Mutating a minibinder against a Marinobacter AraC family regulator

The target is an AraC family transcriptional regulator from Marinobacter, possibly just one domain of it.

Target sequence: MYPVLLLIILLAVSGPGYGQSAESVAGAAGLDADIASLEAEVAQLGQSVFSLEEELLHPADTRVEIFVSLPGRSALAPDSLVLHIDGQPVSSHLYSLRERTALQEGGVQRIYIGNLALGSHQLQASLTAQAANDRFVRHDTTFTFRKRRGETRLKLLLDAPAPAHEPVITLRELK

Starting binder sequence: MNEEEFQQLMYKALSKTMPPEEAEEEGKRLGRIFYMAGSPEEALELLKVLKKYFTPEHYEELEREFMEIMNQ

Predicted complex (target, then binder):
């Protein structure tokens, strides 16, 4: 079995006396710039379509977003996070090595976007994670929050503070 | 629920798409996650996260075997 990735593009390399058998590139440079400009326009259009779709699916007035982050230099390595709102499963996530690394380096993850009725809601978070020396832990926490008119943005902060290194989940509303 | 059975099931499924050493490590991690789930329903919700990495046919077989382990 060999992958298509073995396709080799042979390039002529002239180390001490660098030279190209290239012809005039004025027309090619203009075409390359036009292609790059079109690619940028397509990318921008893709972003605009994604933004419009999200607004249609999750109207801002009742929108709730939940983010996940770790504090700087946290030793916690998340494995899974499951969220329930008012007893209903709304998000389940398994963390890859890349995702754990990004969170440990200060990244922020949006784990949930949806719409909730105005009033009080209960958020249950169930975390599994790795602690030091191959210890795997589970932590469950329940929060109450109030949904008001307008966007609601919440952050779950996952930590294992020294010296006990026991998991702690806190909820904070973002302005 | 037997953590080892979950590990063996995930190793079998992952070995089709990744090197054996990676499949073994991910299988061990996933087996522990499923074993530590707070309910069979939670475990199944977590398995569904993996659906995008398998063909529909392969995922259906994986889910069936997964449910067999949970019902033991």
């Amino acid at each position: 079995m060999y992958p298509v990735l073995l396709l080799i593009i042979l390039l002529a390399v002239s180390g001490p006396g660098y030279g190209q058998s290239a012809e005039s590139v004025a027309g090619a440079a203009g075409l390359d710039a036009d292609i790059a400009s079109l690619e940028a326009e397509v990318a921008q259009l893709g972003q605009s379509v994604f933004s419009l779709e999200e607004e249609l699916l999750h109207p801002a007035d009742t929108r709730v977003e939940i983010f996940v982050s770790l504090p700087g230099r946290s030793a916690l390595a998340p494995d899974s996070l499951v969220l329930h709102i008012d007893g209903q499963p709304v998000s389940s996530h398994l963390y890859s090595l890349r995702e754990r690394t990004a969170l440990q380096e200060g990244g922020v993850q949006r784990i949930y976007i949806g719409n909730l009725a105005l009033g009080s809601h209960q958020l249950q978070a169930s975390l599994t994670a790795q602690a030091a020396n191959d210890r795997f832990v589970r932590h469950d926490t329940t929060f109450t929050f109030r949904k008001r008119r307008g966007e609601t943005r919440l952050k779950l902060l996952l930590d294992a503070p020294a010296p006990a290194h026991e998991p702690v989940i806190t909820l904070r509303e973002l302005k | 629920m037997n953590e080892e059975e979950f590990q063996q099931l995930m190793y079998k499924a992952l070995s089709k798409t990744m090197p054996p050493e990676e499949a073994e490590e991910e299988g061990k991690r996933l087996g522990r996650i499923f074993y530590m789930a707070g309910s069979p329903e939670e475990a199944l919700e977590l398995l569904k996260v993996l659906k995008k990495y398998f063909t529909p046919e392969h995922y259906e077989e994986l889910e069936r075997e997964f449910m067999e382990i949970m019902n033991q």

Every structure and outcome here is computed, so each verdict reflects a prediction and nothing has been measured at the bench.

The first round tries M36F in helix 2 of the binder, and the predicted effect is negative. The methionine lies against the target's F136, V137 and R138, with its backbone hydrogen-bonded to R138. Phenylalanine keeps that hydrogen bond and the contact with F136 but gives up the packing against V137 and R138. A flexible chain can probably follow this stretch of strand more closely than a rigid ring can. The starting design remains the baseline, the best design so far and the one on which the next mutation is made.

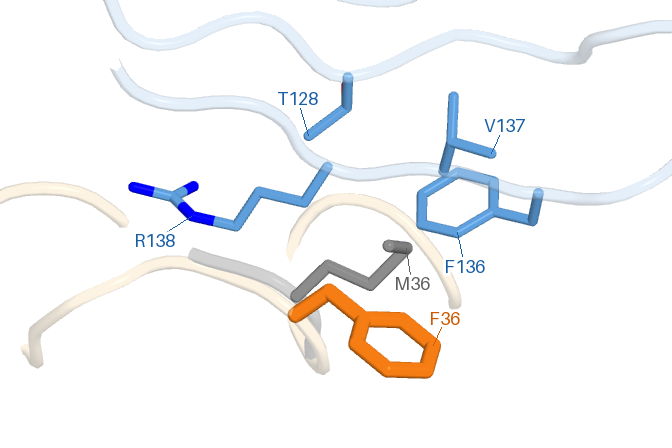
M36F beside target T128, F136, V137 and R138, with the old side chain in gray, the new one in orange and the target's residues in blue. Only one of the repeated predictions is pictured each time, with dashes for its possible hydrogen bonds; a bond that most other predictions lack is treated as absent in the text.

Next comes G38V, a large predicted loss. Binder G38 sits in the loop between helices 2 and 3 and only grazes the target's R138, yet with valine there the model cannot place the binder reliably. So faint a contact does not explain the result. Glycine can adopt backbone angles that a β-branched residue cannot, and the loop may depend on that freedom.

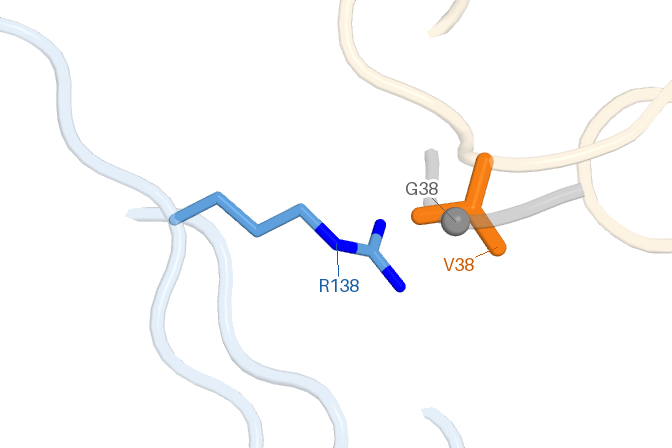
G38V with the target's R138.

One residue earlier in the same loop, A37Q ranks lower than the baseline. The alanine just brushes target R138, whereas glutamine reaches far enough to hydrogen-bond to target S80. Meanwhile the binder's L46 trades its contact with target V82 for one with S92. My reading is that making room for the longer side chain disturbs the packing nearby, at a cost the new hydrogen bond does not repay.

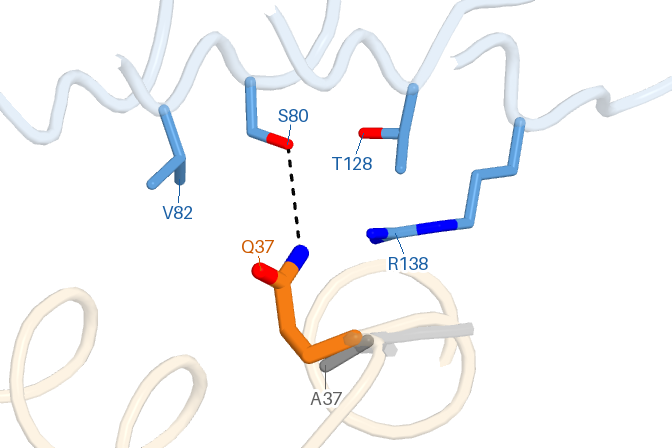
A37Q among target S80, V82, T128 and R138.

With I33V+E42M, the predicted effect is strongly negative. In the baseline, binder I33 on helix 2 rests against the target's D79 and L94, while E42 on helix 3 lies against target V82 and forms a salt bridge with R138. Valine trims a methyl group from position 33, and methionine removes the charge at 42. No dependable complex emerges. The lost salt bridge is a natural suspect, but this round cannot separate the two mutations.

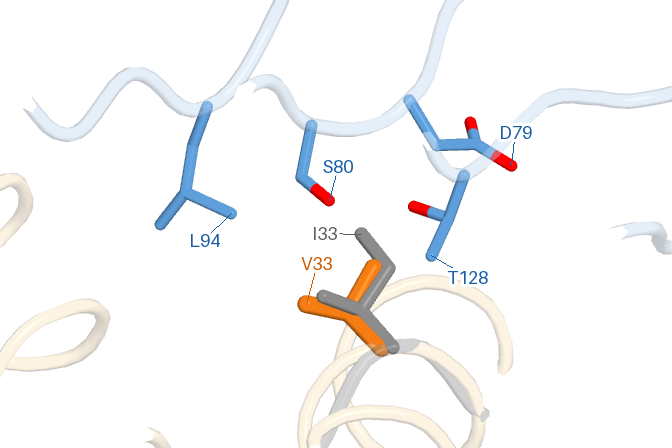
I33V, overlaid on the earlier design's pose, near target D79, S80, L94 and T128.

The pair R32K+V49I also ranks far lower. Binder R32, on helix 2, leans on the target's F136, and V49, on helix 3, contacts target S92 and L94. Both mutations look conservative, since lysine keeps the positive charge and isoleucine adds only one carbon. Even so, the binding mode becomes uncertain, leaving no new contacts to inspect and no way to tell which mutation is responsible.

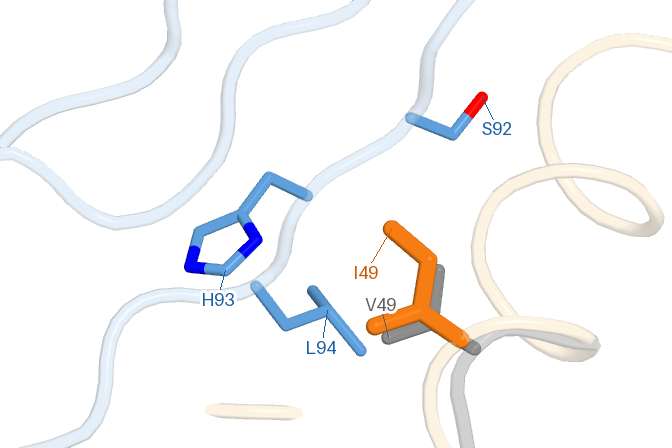
V49I, superposed on the earlier design's pose, with target S92, H93 and L94.

I33K gives a large predicted loss, again without a trustworthy placement of the binder. The isoleucine offers a nonpolar surface to the target's D79 and L94. One might expect lysine to pair with the aspartate, but the binder's R29 already does so. A long, charged side chain here would probably be partly buried and close to that arginine, which could outweigh any attraction to D79.

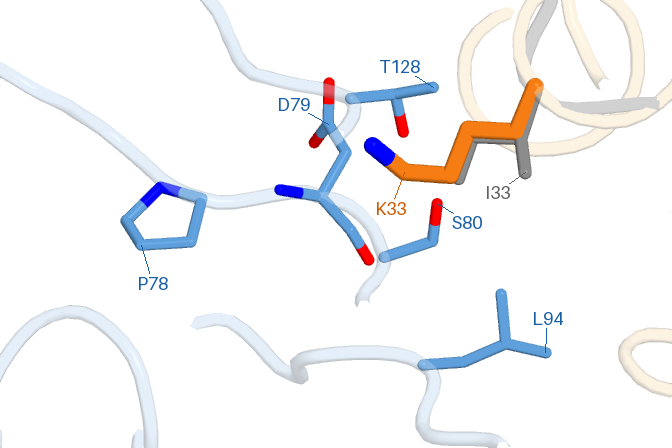
I33K, laid onto the earlier design's pose, among target P78, D79, S80, L94 and T128.

On helix 3, L46K ranks far below the baseline. Binder L46 sits in the middle of the interface, spanning the target's S80, V82 and L94 on neighboring strands. With lysine, the model no longer settles on a complex. None of those target residues offers a negative charge, so the likely problem is an ammonium group shielded from water with nothing to compensate it.

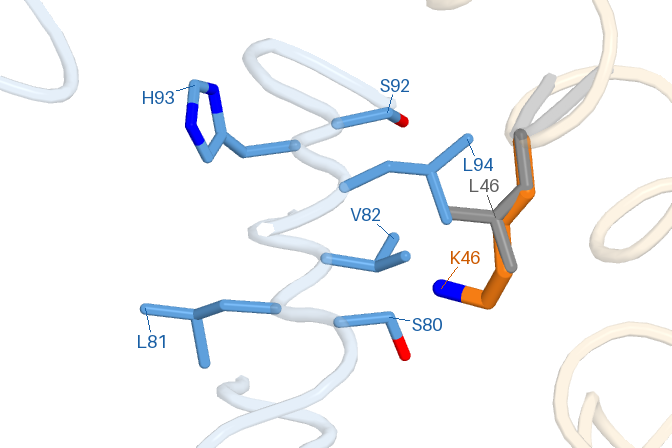
L46K, set on the earlier design's pose, facing target S80, L81, V82, S92, H93 and L94.

For L30M, the predicted effect is neutral. This helix 2 position of the binder touches the target's L94 whether it holds leucine or methionine. The two side chains are similar in size and both hydrophobic, so either seems able to do the job. With nothing gained, the baseline keeps its leucine.

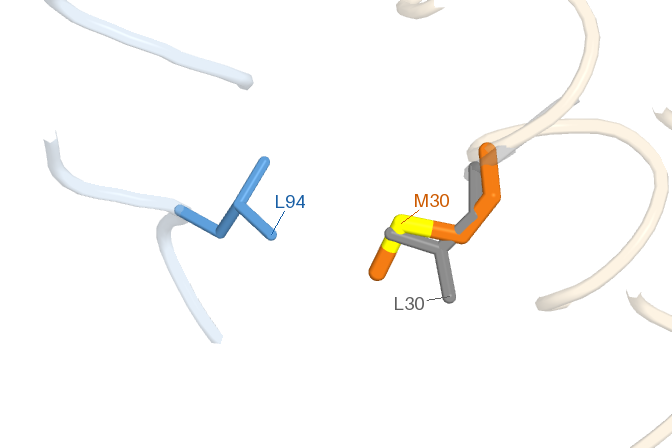
L30M next to the target's L94.

R29E+E42L brings a large predicted loss. Binder R29, on helix 2, forms a salt bridge with the target's D79 and a hydrogen bond to the backbone of Y95, although it also sits near the like-charged R100. Glutamate might suit R100, but it would repel D79 and could not donate that hydrogen bond. At the same time, leucine at binder position 42 cannot pair with target R138. The variant has no well-defined position on the target, plausibly because it gives up both salt bridges, though the cost of each is unknown.

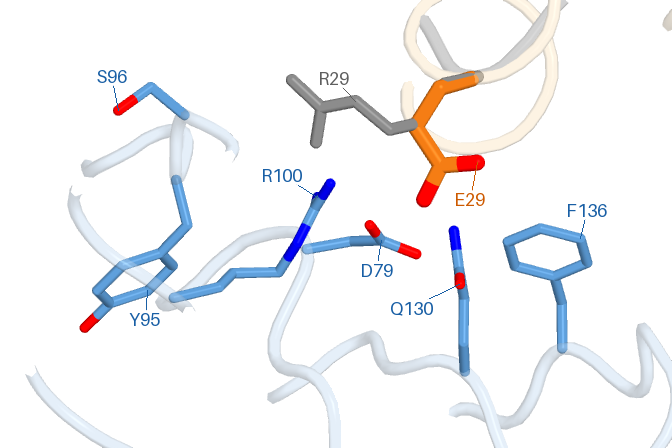
R29E, overlaid on the earlier design's pose, with target D79, Y95, S96, R100, Q130 and F136.

R32V ranks higher. Valine keeps the contact that the binder's arginine made with target F136, and the binder's R29, one helical turn away, now lies against that ring too. The position evidently does not need a charge. A compact, nonpolar side chain may serve the phenylalanine just as well while leaving space for R29 to settle in. R32V is carried forward as the new baseline.

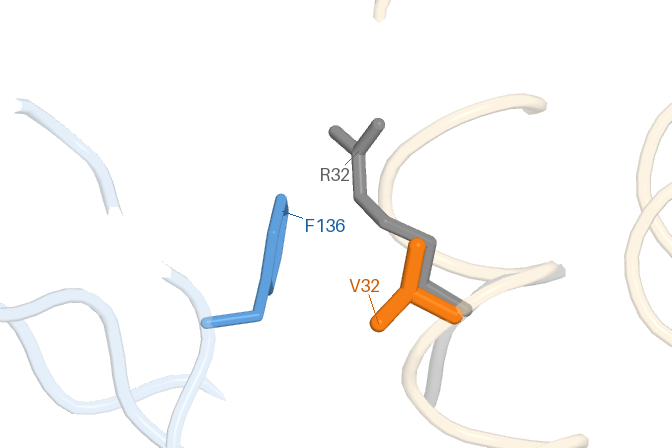
R32V against the target's F136.

On that background, the predicted effect of L46F is strongly negative. Phenylalanine preserves the hydrophobic character of the binder leucine that fits against target S80, V82 and L94, yet the model finds no convincing way to dock the variant. Hydrophobicity alone appears insufficient here, and the broad, flat ring is probably too bulky or the wrong shape for the space.

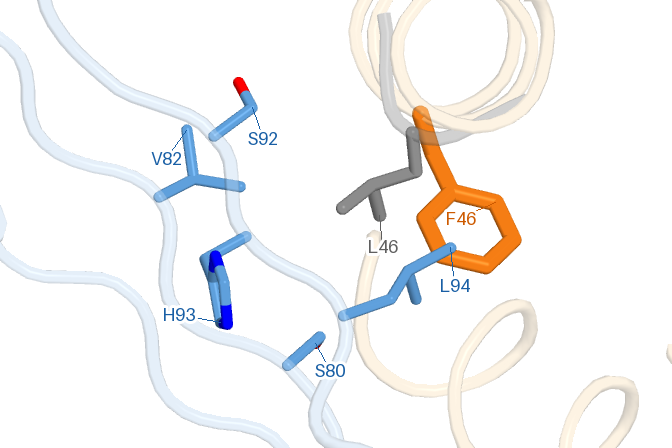
L46F, superposed on the earlier design's pose, facing target S80, V82, S92, H93 and L94.

I33V now returns on its own and yields a predicted gain. The binder's valine stays against target D79 but no longer reaches L94, so the contacts do not account for the improvement. Perhaps the smaller side chain lets helix 2 seat more comfortably. The result points toward E42M as the trouble in the earlier pairing, with the caveat that R32V was absent then. The baseline becomes R32V+I33V.

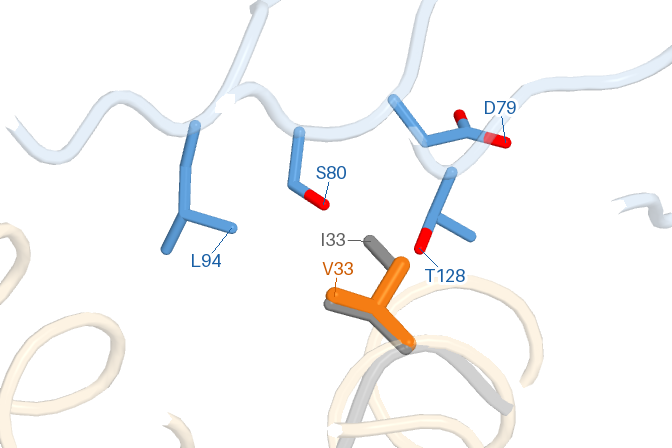
I33V near target D79, S80, L94 and T128.

E45R produces a large predicted loss. The binder's E45, on helix 3, makes only glancing contact with target S92, but with arginine in its place the arrangement of the two proteins is left in doubt. The old contact tells us little about why. Arginine is longer and reverses the charge, so it might crowd the target's strand or upset the charge balance on the binder's own helix.

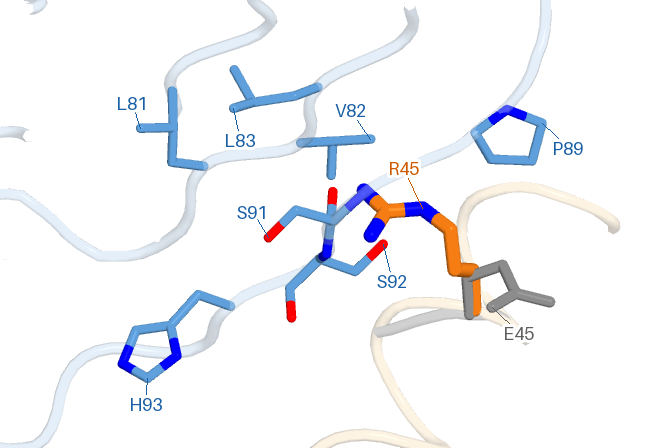
E45R, laid onto the earlier design's pose, among target L81, V82, L83, P89, S91, S92 and H93.

Back at the center of the interface, L46Q ranks far lower, with no reliable complex predicted. Glutamine is uncharged and close to leucine in size, but it would bring a polar amide to the surface formed by target S80, V82 and L94. Taken with the lysine and phenylalanine results, this suggests that binder position 46 needs both the nonpolar character and the shape of leucine.

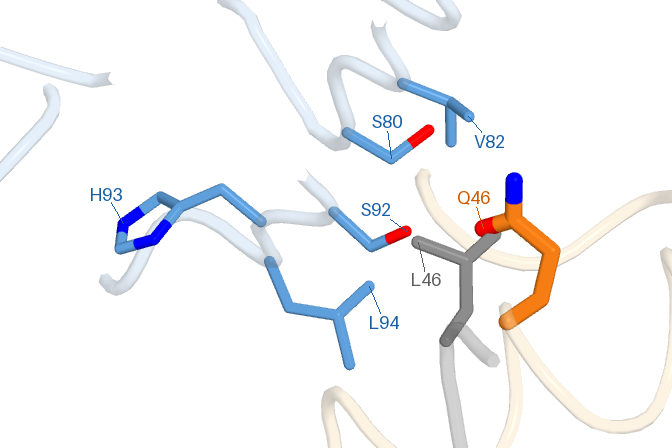
L46Q, set on the earlier design's pose, with target S80, V82, S92, H93 and L94.

The predicted effect of L30A+V49T is strongly negative. Binder L30 and V49 both touch the target's L94, from different helices, and V49 also meets S92. Alanine removes most of the first side chain, and threonine swaps a methyl of the second for a hydroxyl. The model loses its hold on the binding mode. Thinning the cover over L94, which position 33 no longer reaches, is a reasonable explanation, but neither mutation is tested alone.

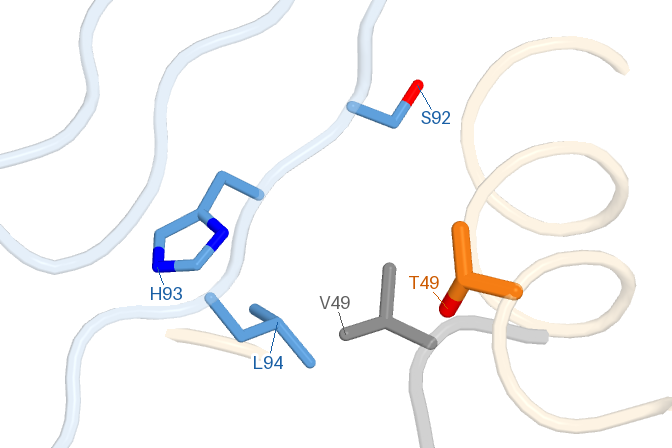
V49T, overlaid on the earlier design's pose, beside target S92, H93 and L94.

E45I+V49N, both on helix 3, delivers a predicted gain. Where the binder's glutamate only skimmed target S92, isoleucine rests against the nonpolar ring of target P89. Asparagine at binder position 49 turns valine's simple contact with S92 into a hydrogen bond, keeps the contact with L94 and adds one with H93. Each new side chain seems well matched to its partner, but the credit belongs to the pair. Both join R32V and I33V in the baseline.

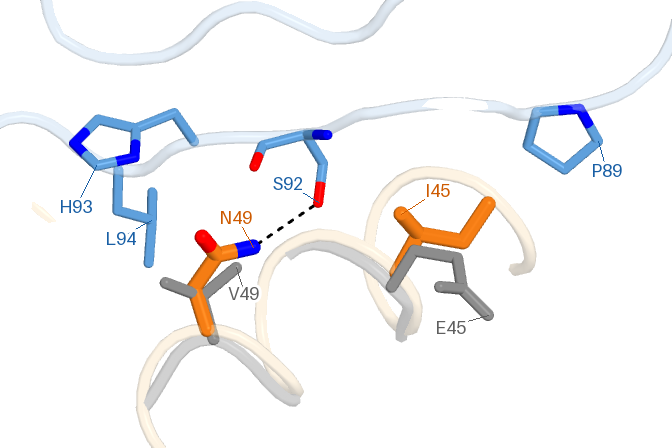
E45I+V49N with target P89, S92, H93 and L94.

A37L ranks far below that baseline. The binder's loop alanine has only marginal contact with target R138, and leucine leaves the complex without a credible pose. Since polar glutamine also ranked lower here, on the starting design, size looks like the common problem. There is probably little spare room where this loop meets the target.

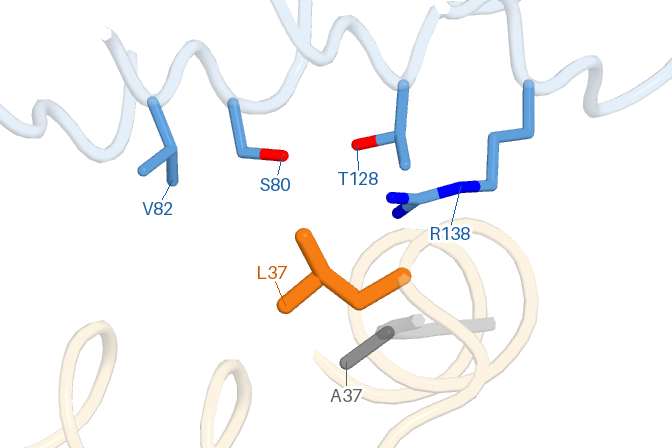
A37L, superposed on the earlier design's pose, among target S80, V82, T128 and R138.

The best design of the run is therefore R32V+I33V+E45I+V49N. It ranks far higher than the starting binder, and its interface is predicted with confidence.

Final binder sequence: MNEEEFQQLMYKALSKTMPPEEAEEEGKRLGVVFYMAGSPEEALILLKNLKKYFTPEHYEELEREFMEIMNQ

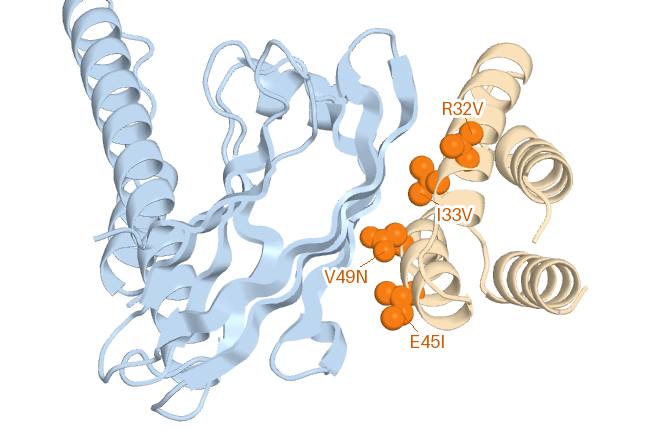
The whole final complex, with the target in pale blue, the binder in pale orange and the side chains that differ from the start as orange spheres.

For this target, the predictions favor two helices laid across its strands, with a closely fitted nonpolar center. Binder L46 covers target S80, V82 and L94, and charged, polar and aromatic replacements all fare badly. Binder L30 and L50 also meet L94, with methionine an acceptable alternative at 30. Flexible M36 suits the target's F136 to R138 stretch better than phenylalanine does, and compact valines are favored at binder positions 32 and 33, against target F136 and D79. On helix 3, the favored combination is nonpolar I45 against target P89 with polar N49 hydrogen-bonded to target S92.

Around that center, the predictions favor keeping the salt bridges from binder R29 to target D79 and from binder E42 to target R138, although these were only ever removed in double mutants. They disfavor a positive charge at binder positions 33, 45 and 46, and larger side chains in place of A37 and G38, where the loop hardly contacts the target but appears to need its small residues.